Researcher: An arginine stands out among the small side chains of a helical patch on our target, an antibiotic biosynthesis monooxygenase from Pseudomonadota. The binder is a nanobody, numbered sequentially rather than by an antibody scheme.

Target: MSAFNVVRFRVKPGQEAAFVDAHRDLAPAWPGLRRFALVQTGASSFCLIGEWQDMASIAAARPAMGAQLDRFRALLEDLGGGLGVTDPVSGEAVLEVQQVSAPTGP

Starting nanobody: QLQLVESGGGLVQAGGSLRLSCTASGSTYEMGWFRQGPGKEREFVAVIIVVIGKTYYVDSVKGRFTISRDNAKNTLYLQMNSLKSEDTAVYYCAAKKDRGSSYYYWGKGTRVTVSS

Here is the predicted structure of the unmutated complex.
Amino acid sequence: MSAFNVVRFRVKPGQEAAFVDAHRDLAPAWPGLRRFALVQTGASSFCLIGEWQDMASIAAARPAMGAQLDRFRALLEDLGGGLGVTDPVSGEAVLEVQQVSAPTGP
Amino acid sequence: QLQLVESGGGLVQAGGSLRLSCTASGSTYEMGWFRQGPGKEREFVAVIIVVIGKTYYVDSVKGRFTISRDNAKNTLYLQMNSLKSEDTAVYYCAAKKDRGSSYYYWGKGTRVTVSS
Repeated sequence: MSAFNVVRFRVKPGQEAAFVDAHRDLAPAWPGLRRFALVQTGASSFCLIGEWQDMASIAAARPAMGAQLDRFRALLEDLGGGLGVTDPVSGEAVLEVQQVSAPTGP
Repeated sequence: QLQLVESGGGLVQAGGSLRLSCTASGSTYEMGWFRQGPGKEREFVAVIIVVIGKTYYVDSVKGRFTISRDNAKNTLYLQMNSLKSEDTAVYYCAAKKDRGSSYYYWGKGTRVTVSS
């Protein structure tokens, strides 16, 4: 069953390009990571969405995730509410729906 | 600051059993076990998501190892059955303190040696 890791960030104004570039050049295979997307949700707000093979793969990757965060932490603003610079959630998918594409022409 | 203290390591014959314990100094959101064998990188073994009780394992230990937790004692267990020589390692307890944490806290480790 797939698992997902979702992390919200707020980037210091003017550092948005550096933040995106930090993720563009991220090497490499994280065992079990299938894909991720860095989504811009506001002028300086971002959401990283990772799709993983399973929850065990996310758990195994947590030390590396912390080390990677340290590489770009200086670009981030505190989110408030005791969260610090990240708002992470993760979990095993309990429902997955695959839409089968129908031929639609042309 | 969360502190984790492991215990229960020792020498055991192949095919034998051993139970590791890890006591946390405060509440935790997620707890797990990692291990590092001689000359190897630290690897994931098992995790429990405390609030929902869901458990996950690396494939090589499924069916042999069981992770569990005593919520009243803030104590994590790893029951290791059918031990093999490749299970020889220092076993580390790891924990996330709360939902918002991006880091594990780590114990100092407990050594498990599986002899032929």

Modeller: That is the target's Arg62, flanked by alanines and a proline, with the acidic Asp87 and Glu92 in the strand region of the site. Every structure and binding effect here is computed rather than measured. All swaps are in the binder, and each variant is compared with its parent, the best design so far.

Researcher: Tyr56 rests on target Met55, Ala56 and Glu92, and Tyr103 on target Gly66, Leu69, Asp70 and Arg73. Does Y56R+Y103I strengthen binding?

Modeller: No, predicted binding gets far weaker, with no reliable pose. Two aromatic rings and their hydrogen bonds go at once, so neither swap can take the blame alone.

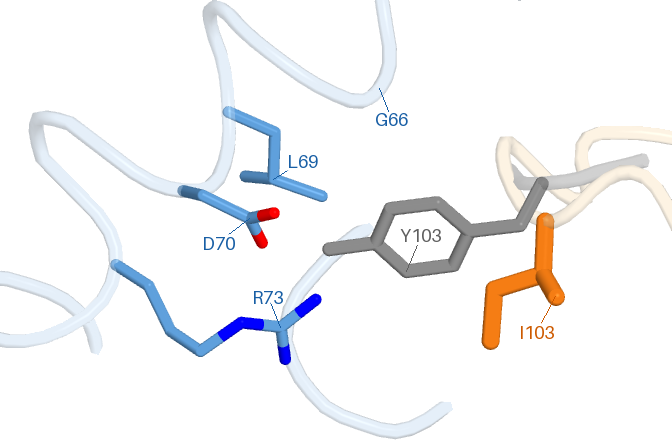
Y103I is overlaid on the parent's pose, with the old side chain gray, the new one orange, and target Gly66, Leu69, Asp70 and Arg73 blue. These views use one predicted model apiece and draw its polar contacts as dashes; only those that persist from model to model count as bonds in the text.

Researcher: Gly100 grazes target Leu83, Thr86 and Pro88, while Tyr104 lies against target Arg62 and Pro63. Is G100E+Y104W predicted to bind more strongly?

Modeller: No, it appears to bind far more weakly, and its placement is uncertain. Either the added charge or the larger ring might fit poorly.

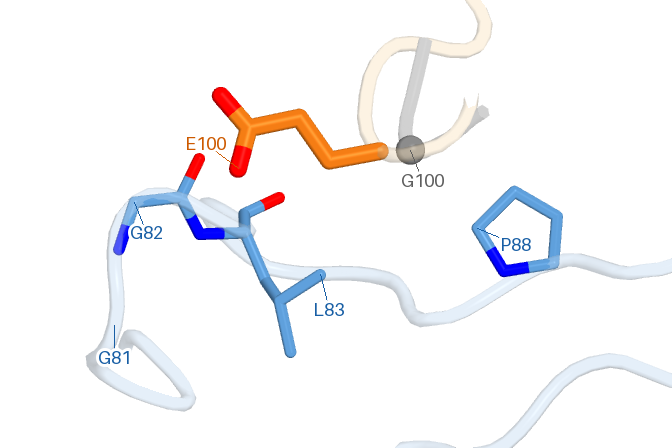
G100E is overlaid on the parent's pose near target Gly82, Leu83 and Pro88.

Researcher: Tyr56 also hydrogen-bonds to target Glu92. True or false: Y56T alone strengthens binding.

Modeller: False; modelled binding gets much weaker, and no convincing complex emerges. Threonine keeps a hydroxyl but is probably too short to reach that glutamate or cover target Met55 and Ala56.

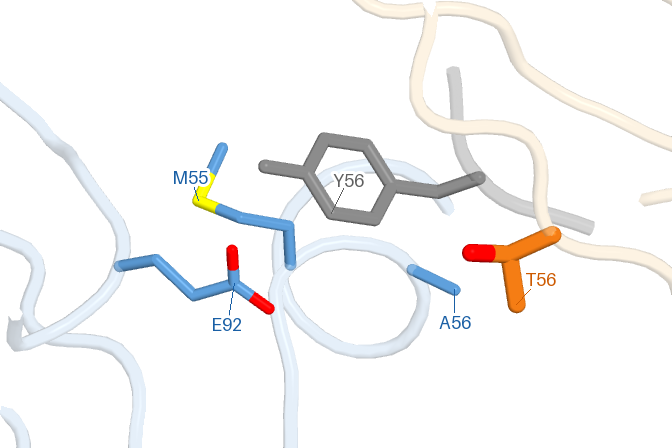
Y56T is shown with target Met55, Ala56 and Glu92.

Researcher: Arg99 forms a salt bridge with target Asp87, beside the lightly engaged Gly100. Is R99W+G100M likely to gain or lose affinity?

Modeller: Likely to lose a great deal, with no dependable pose. Tryptophan cannot keep the charge pair, which may matter, though the methionine could contribute too.

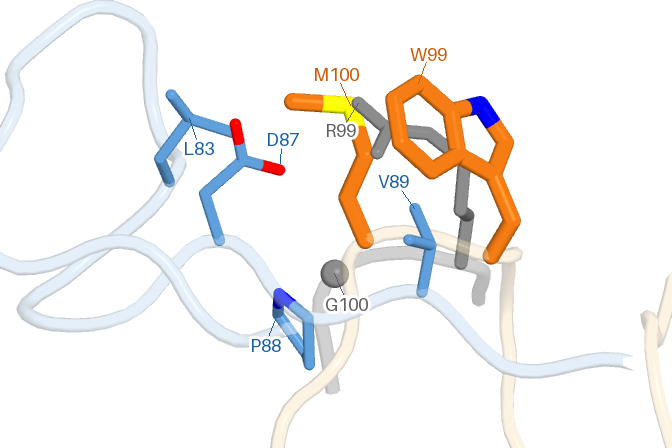
R99W+G100M is shown with target Leu83, Asp87, Pro88 and Val89.

Researcher: Tyr103 lies along a helix, hydrogen-bonding to target Asp70 and Arg73. Would Y103G be a gain or a loss?

Modeller: Neither, by prediction, so the parent stays. Glycine makes no lasting contact, and binder Ser102 loses its hydrogen bond to target Thr86. The contacts do not explain why this costs so little.

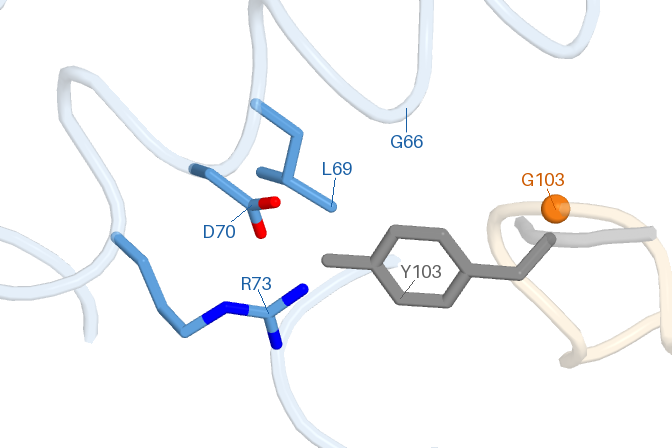
Y103G is shown with target Gly66, Leu69, Asp70 and Arg73.

Researcher: Thr55 has no stable contact with the target, and Ser102 has that bond to Thr86. Does T55A+S102T bind more tightly than the parent?

Modeller: Yes, more tightly in the model, and both swaps carry forward. Thr102 keeps the bond and adds packing against target Leu69, while binder Arg99 gains a hydrogen bond to the backbone of target Pro88. Ala55 remains unengaged. Threonine's extra methyl is a plausible cause, but neither swap is isolated.

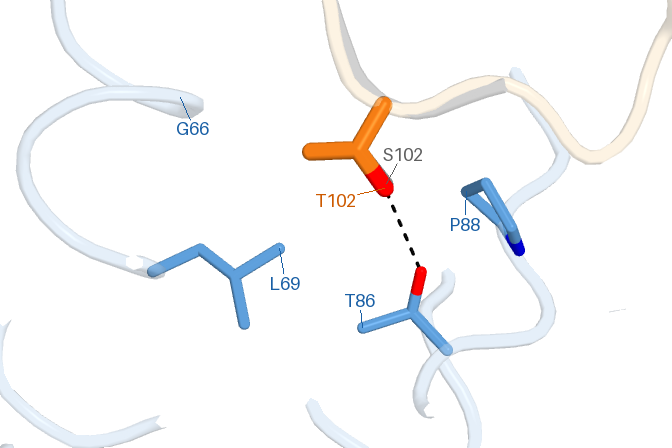
S102T is shown with target Gly66, Leu69, Thr86 and Pro88.

Researcher: Val47 sits against target Ala59, and Tyr103 keeps its helix contacts. Does V47F+Y103R strengthen binding?

Modeller: No, computed binding gets far weaker, without a trustworthy pose. Phenylalanine might crowd the alanine, or arginine might be repelled by target Arg73.

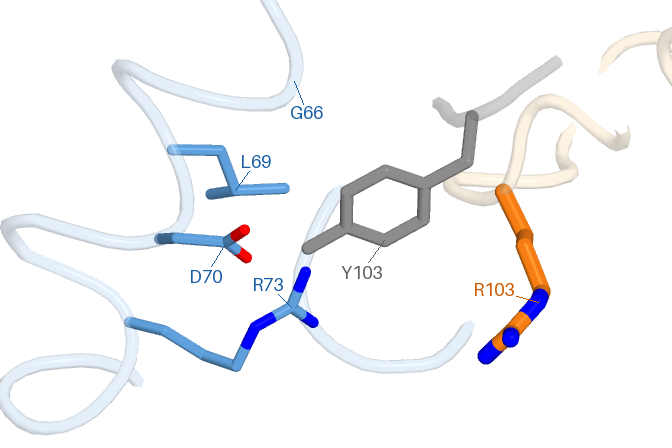
Y103R is shown with target Gly66, Leu69, Asp70 and Arg73.

Researcher: Glu30 lies against target Arg62 and forms a salt bridge with it. Is E30A predicted to bind more strongly?

Modeller: No, it appears to bind much more weakly and cannot be placed reliably. Alanine has neither the charge nor the reach, suggesting that this salt bridge helps anchor the nanobody.

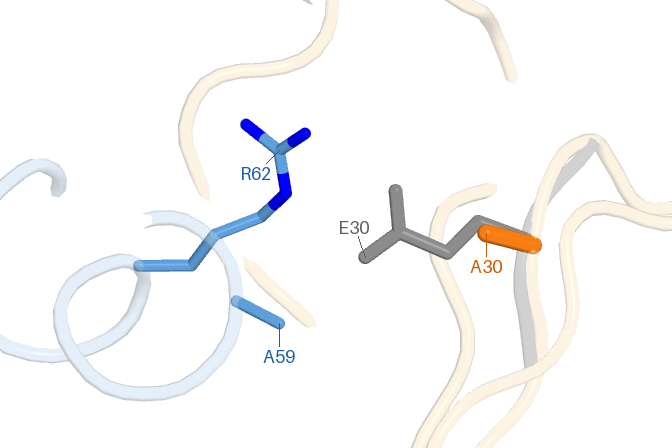
E30A is overlaid on the parent's pose near target Ala59 and Arg62.

Researcher: Tyr103 offers target Asp70 and Arg73 both packing and hydrogen bonds. True or false: Y103Q strengthens binding.

Modeller: False; predicted binding gets weaker. Gln103 only brushes Asp70, and binder Thr102 loses its bond to target Thr86. Glycine gives up similar contacts without penalty, so those losses alone are no explanation.

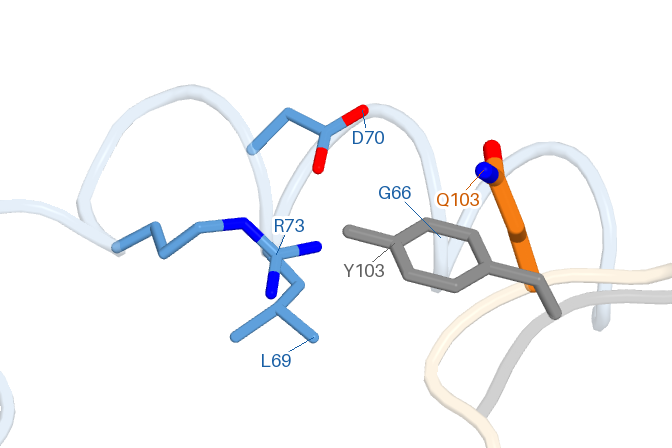
Y103Q is shown with target Gly66, Leu69, Asp70 and Arg73.

Researcher: Glu30 pairs with target Arg62, and Tyr56 covers target Met55, Ala56 and Glu92. Assess whether E30D+Y56H is likely to gain or lose affinity.

Modeller: Likely to lose heavily. Asp30 no longer holds Arg62, and His56 keeps only Met55 and Ala56. Binder Lys96 also leaves Arg62, and Arg99 loses target Pro88 and Val89. Both new side chains may be too short for their charged partners, though their effects cannot be separated.

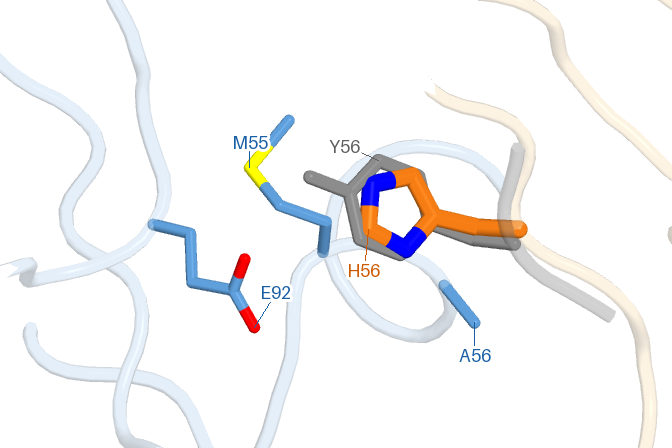
Y56H is shown with target Met55, Ala56 and Glu92.

Researcher: Tyr103 spans target Gly66, Leu69, Asp70 and Arg73. Would Y103I by itself be a gain or a loss?

Modeller: A large predicted loss. Ile103 scarcely reaches Arg73, and binder Thr102 loses its bond to target Thr86. This swap may account for some of the Y56R+Y103I result, but the contacts do not show why it fares so much worse than glycine.

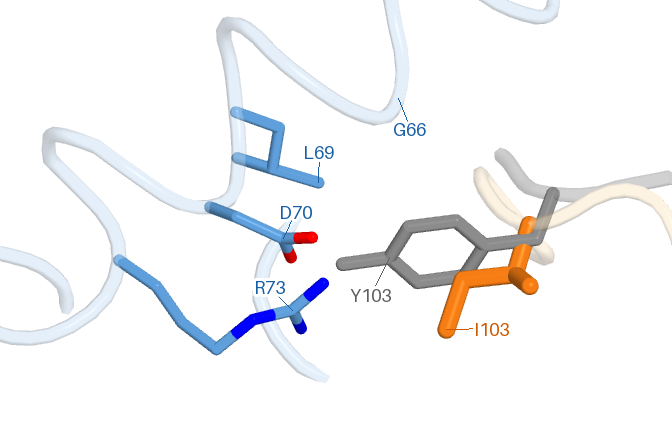
Y103I is shown with target Gly66, Leu69, Asp70 and Arg73.

Researcher: Tyr104 leans on target Arg62 and Pro63. Does Y104L bind more tightly than the parent?

Modeller: Yes, it is predicted to, and it becomes the parent. Leu104 touches the same residues. A smaller aliphatic side chain may sit more comfortably against the proline ring and the arginine's hydrocarbon stem.

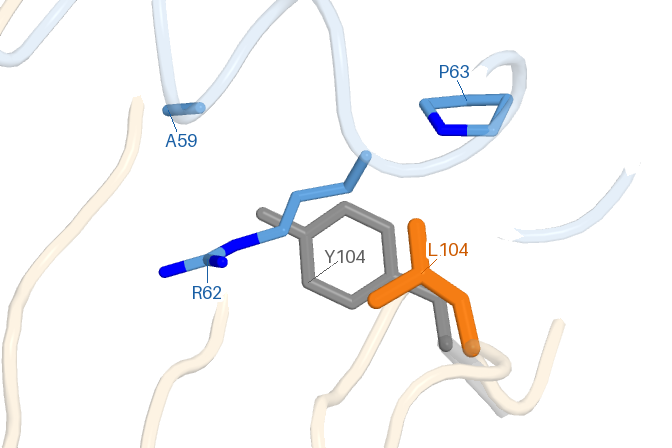
Y104L is shown with target Ala59, Arg62 and Pro63.

Researcher: Tyr103 now rests on target Gly66, Leu69 and Asp70, still hydrogen-bonding to Asp70 and Arg73. Does Y103E strengthen binding?

Modeller: No, modelled binding gets weaker. Glu103 finds no stable partner. Binder Thr102 trades its bond to target Thr86 for packing, and binder Glu30 gains packing against target Arg62. Repulsion from Asp70 is conceivable, but cannot explain the losses with uncharged replacements.

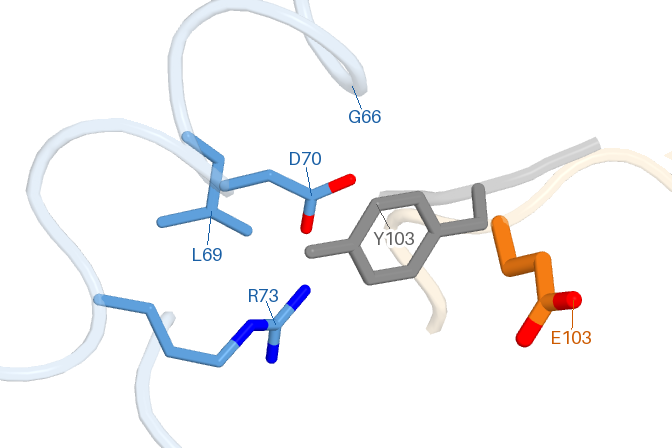
Y103E is shown with target Gly66, Leu69, Asp70 and Arg73.

Researcher: Gly100 only skims target Leu83, Thr86 and Pro88. Is G100I predicted to bind more strongly?

Modeller: Yes, it appears to, and the swap is kept. Ile100 settles against Leu83 and Pro88, although binder Arg99 loses its contact with target Val89. Isoleucine probably covers a nonpolar patch that glycine leaves open.

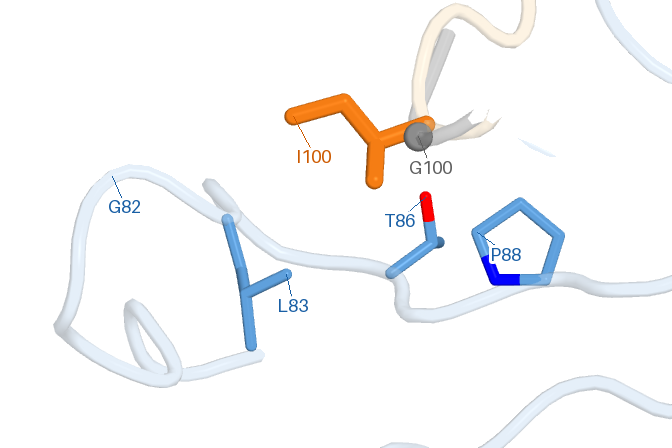
G100I is shown with target Gly82, Leu83, Thr86 and Pro88.

Researcher: With Ile100 against target Leu83 and Pro88, true or false: I100R strengthens binding.

Modeller: False; computed binding gets weaker. Arg100 keeps Leu83 but loses Pro88. A flexible, charged side chain seems a poorer match for this patch than a compact, hydrophobic one.

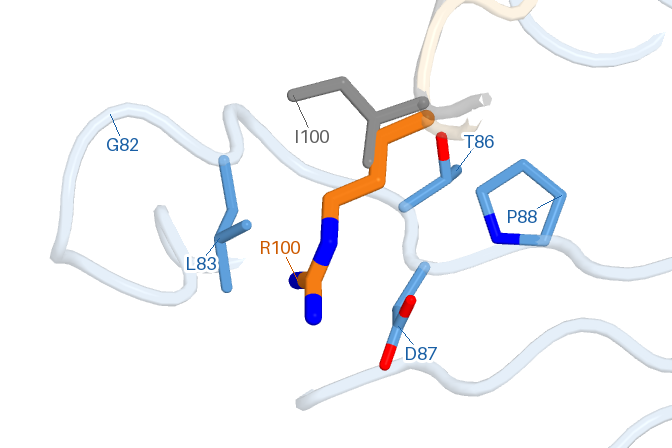
I100R is shown with target Leu83, Thr86, Asp87 and Pro88.

Researcher: Arg99 pairs with target Asp87 and hydrogen-bonds to the backbone of target Pro88. Is R99K likely to gain or lose affinity?

Modeller: Likely to lose. Lys99 makes neither interaction, merely brushing target Pro88 and Val89, and binder Ile100 loses its packing against Pro88. Charge alone seems insufficient: arginine's broad guanidinium group can bridge partners that lysine's shorter side chain may not span.

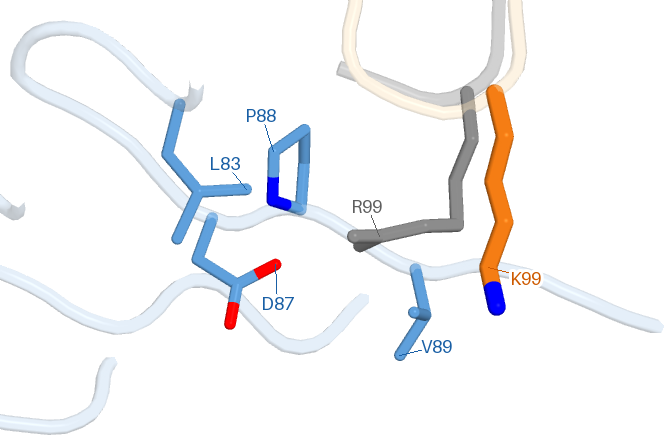
R99K is shown with target Leu83, Asp87, Pro88 and Val89.

Researcher: Tyr103 still contacts target Gly66, Leu69, Asp70 and Arg73. Does Y103V bind more tightly than the parent?

Modeller: No, about as tightly in the prediction, so tyrosine stays. Val103 has no lasting contact, and binder Thr102 loses its bond to target Thr86. The contacts leave the contrast with isoleucine unexplained, and the two variants have different parents.

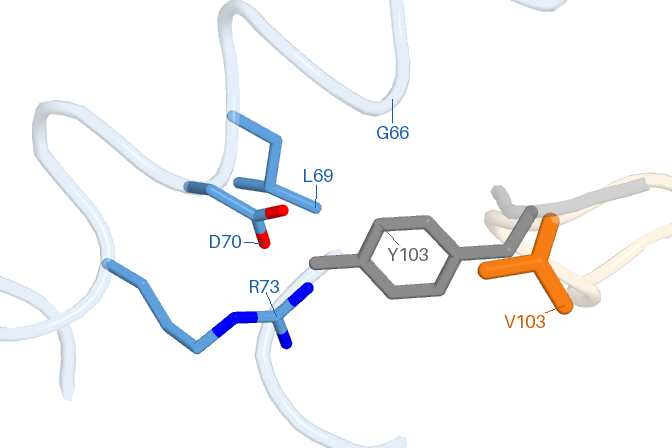
Y103V is shown with target Gly66, Leu69, Asp70 and Arg73.

Researcher: Which design ranks best overall?

Modeller: The one carrying T55A+G100I+S102T+Y104L. It is predicted to bind far better than the start, with a confidently modelled interface.

Its sequence: QLQLVESGGGLVQAGGSLRLSCTASGSTYEMGWFRQGPGKEREFVAVIIVVIGKAYYVDSVKGRFTISRDNAKNTLYLQMNSLKSEDTAVYYCAAKKDRISTYLYWGKGTRVTVSS

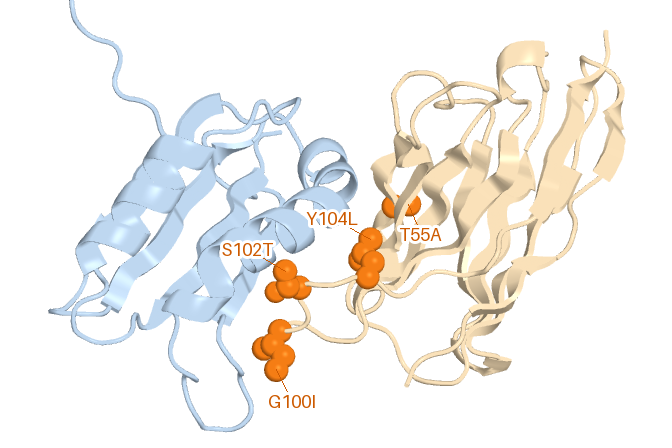
The final complex shows the target in pale blue and the binder in pale orange, with side chains that differ from the start as orange spheres.

Researcher: What does this target want from a binder?

Modeller: The predictions favor polar side chains with the right reach: Glu30 for target Arg62, Arg99 for target Asp87 and the Pro88 backbone, and Tyr56 across target Met55, Ala56 and Glu92. They disfavor shortening any of these, even when lysine preserves the charge at 99.

They also favor aliphatic packing, with Ile100 on target Leu83 and Pro88, and Leu104 on target Arg62 and Pro63. Thr102 suits target Leu69 and Thr86, though its evidence is shared with T55A. Around these, binder Phe34, Phe44, Val47 and Trp106 cover the target's helical alanines and Pro63, and binder Lys54 pairs with target Glu92, but no variant isolates their contributions.

Binder position 103 is less readable: glycine and valine roughly match tyrosine despite giving up its contacts, while glutamine, glutamate and especially isoleucine fall behind. The predictions favor leaving tyrosine there and keeping charge away from position 100.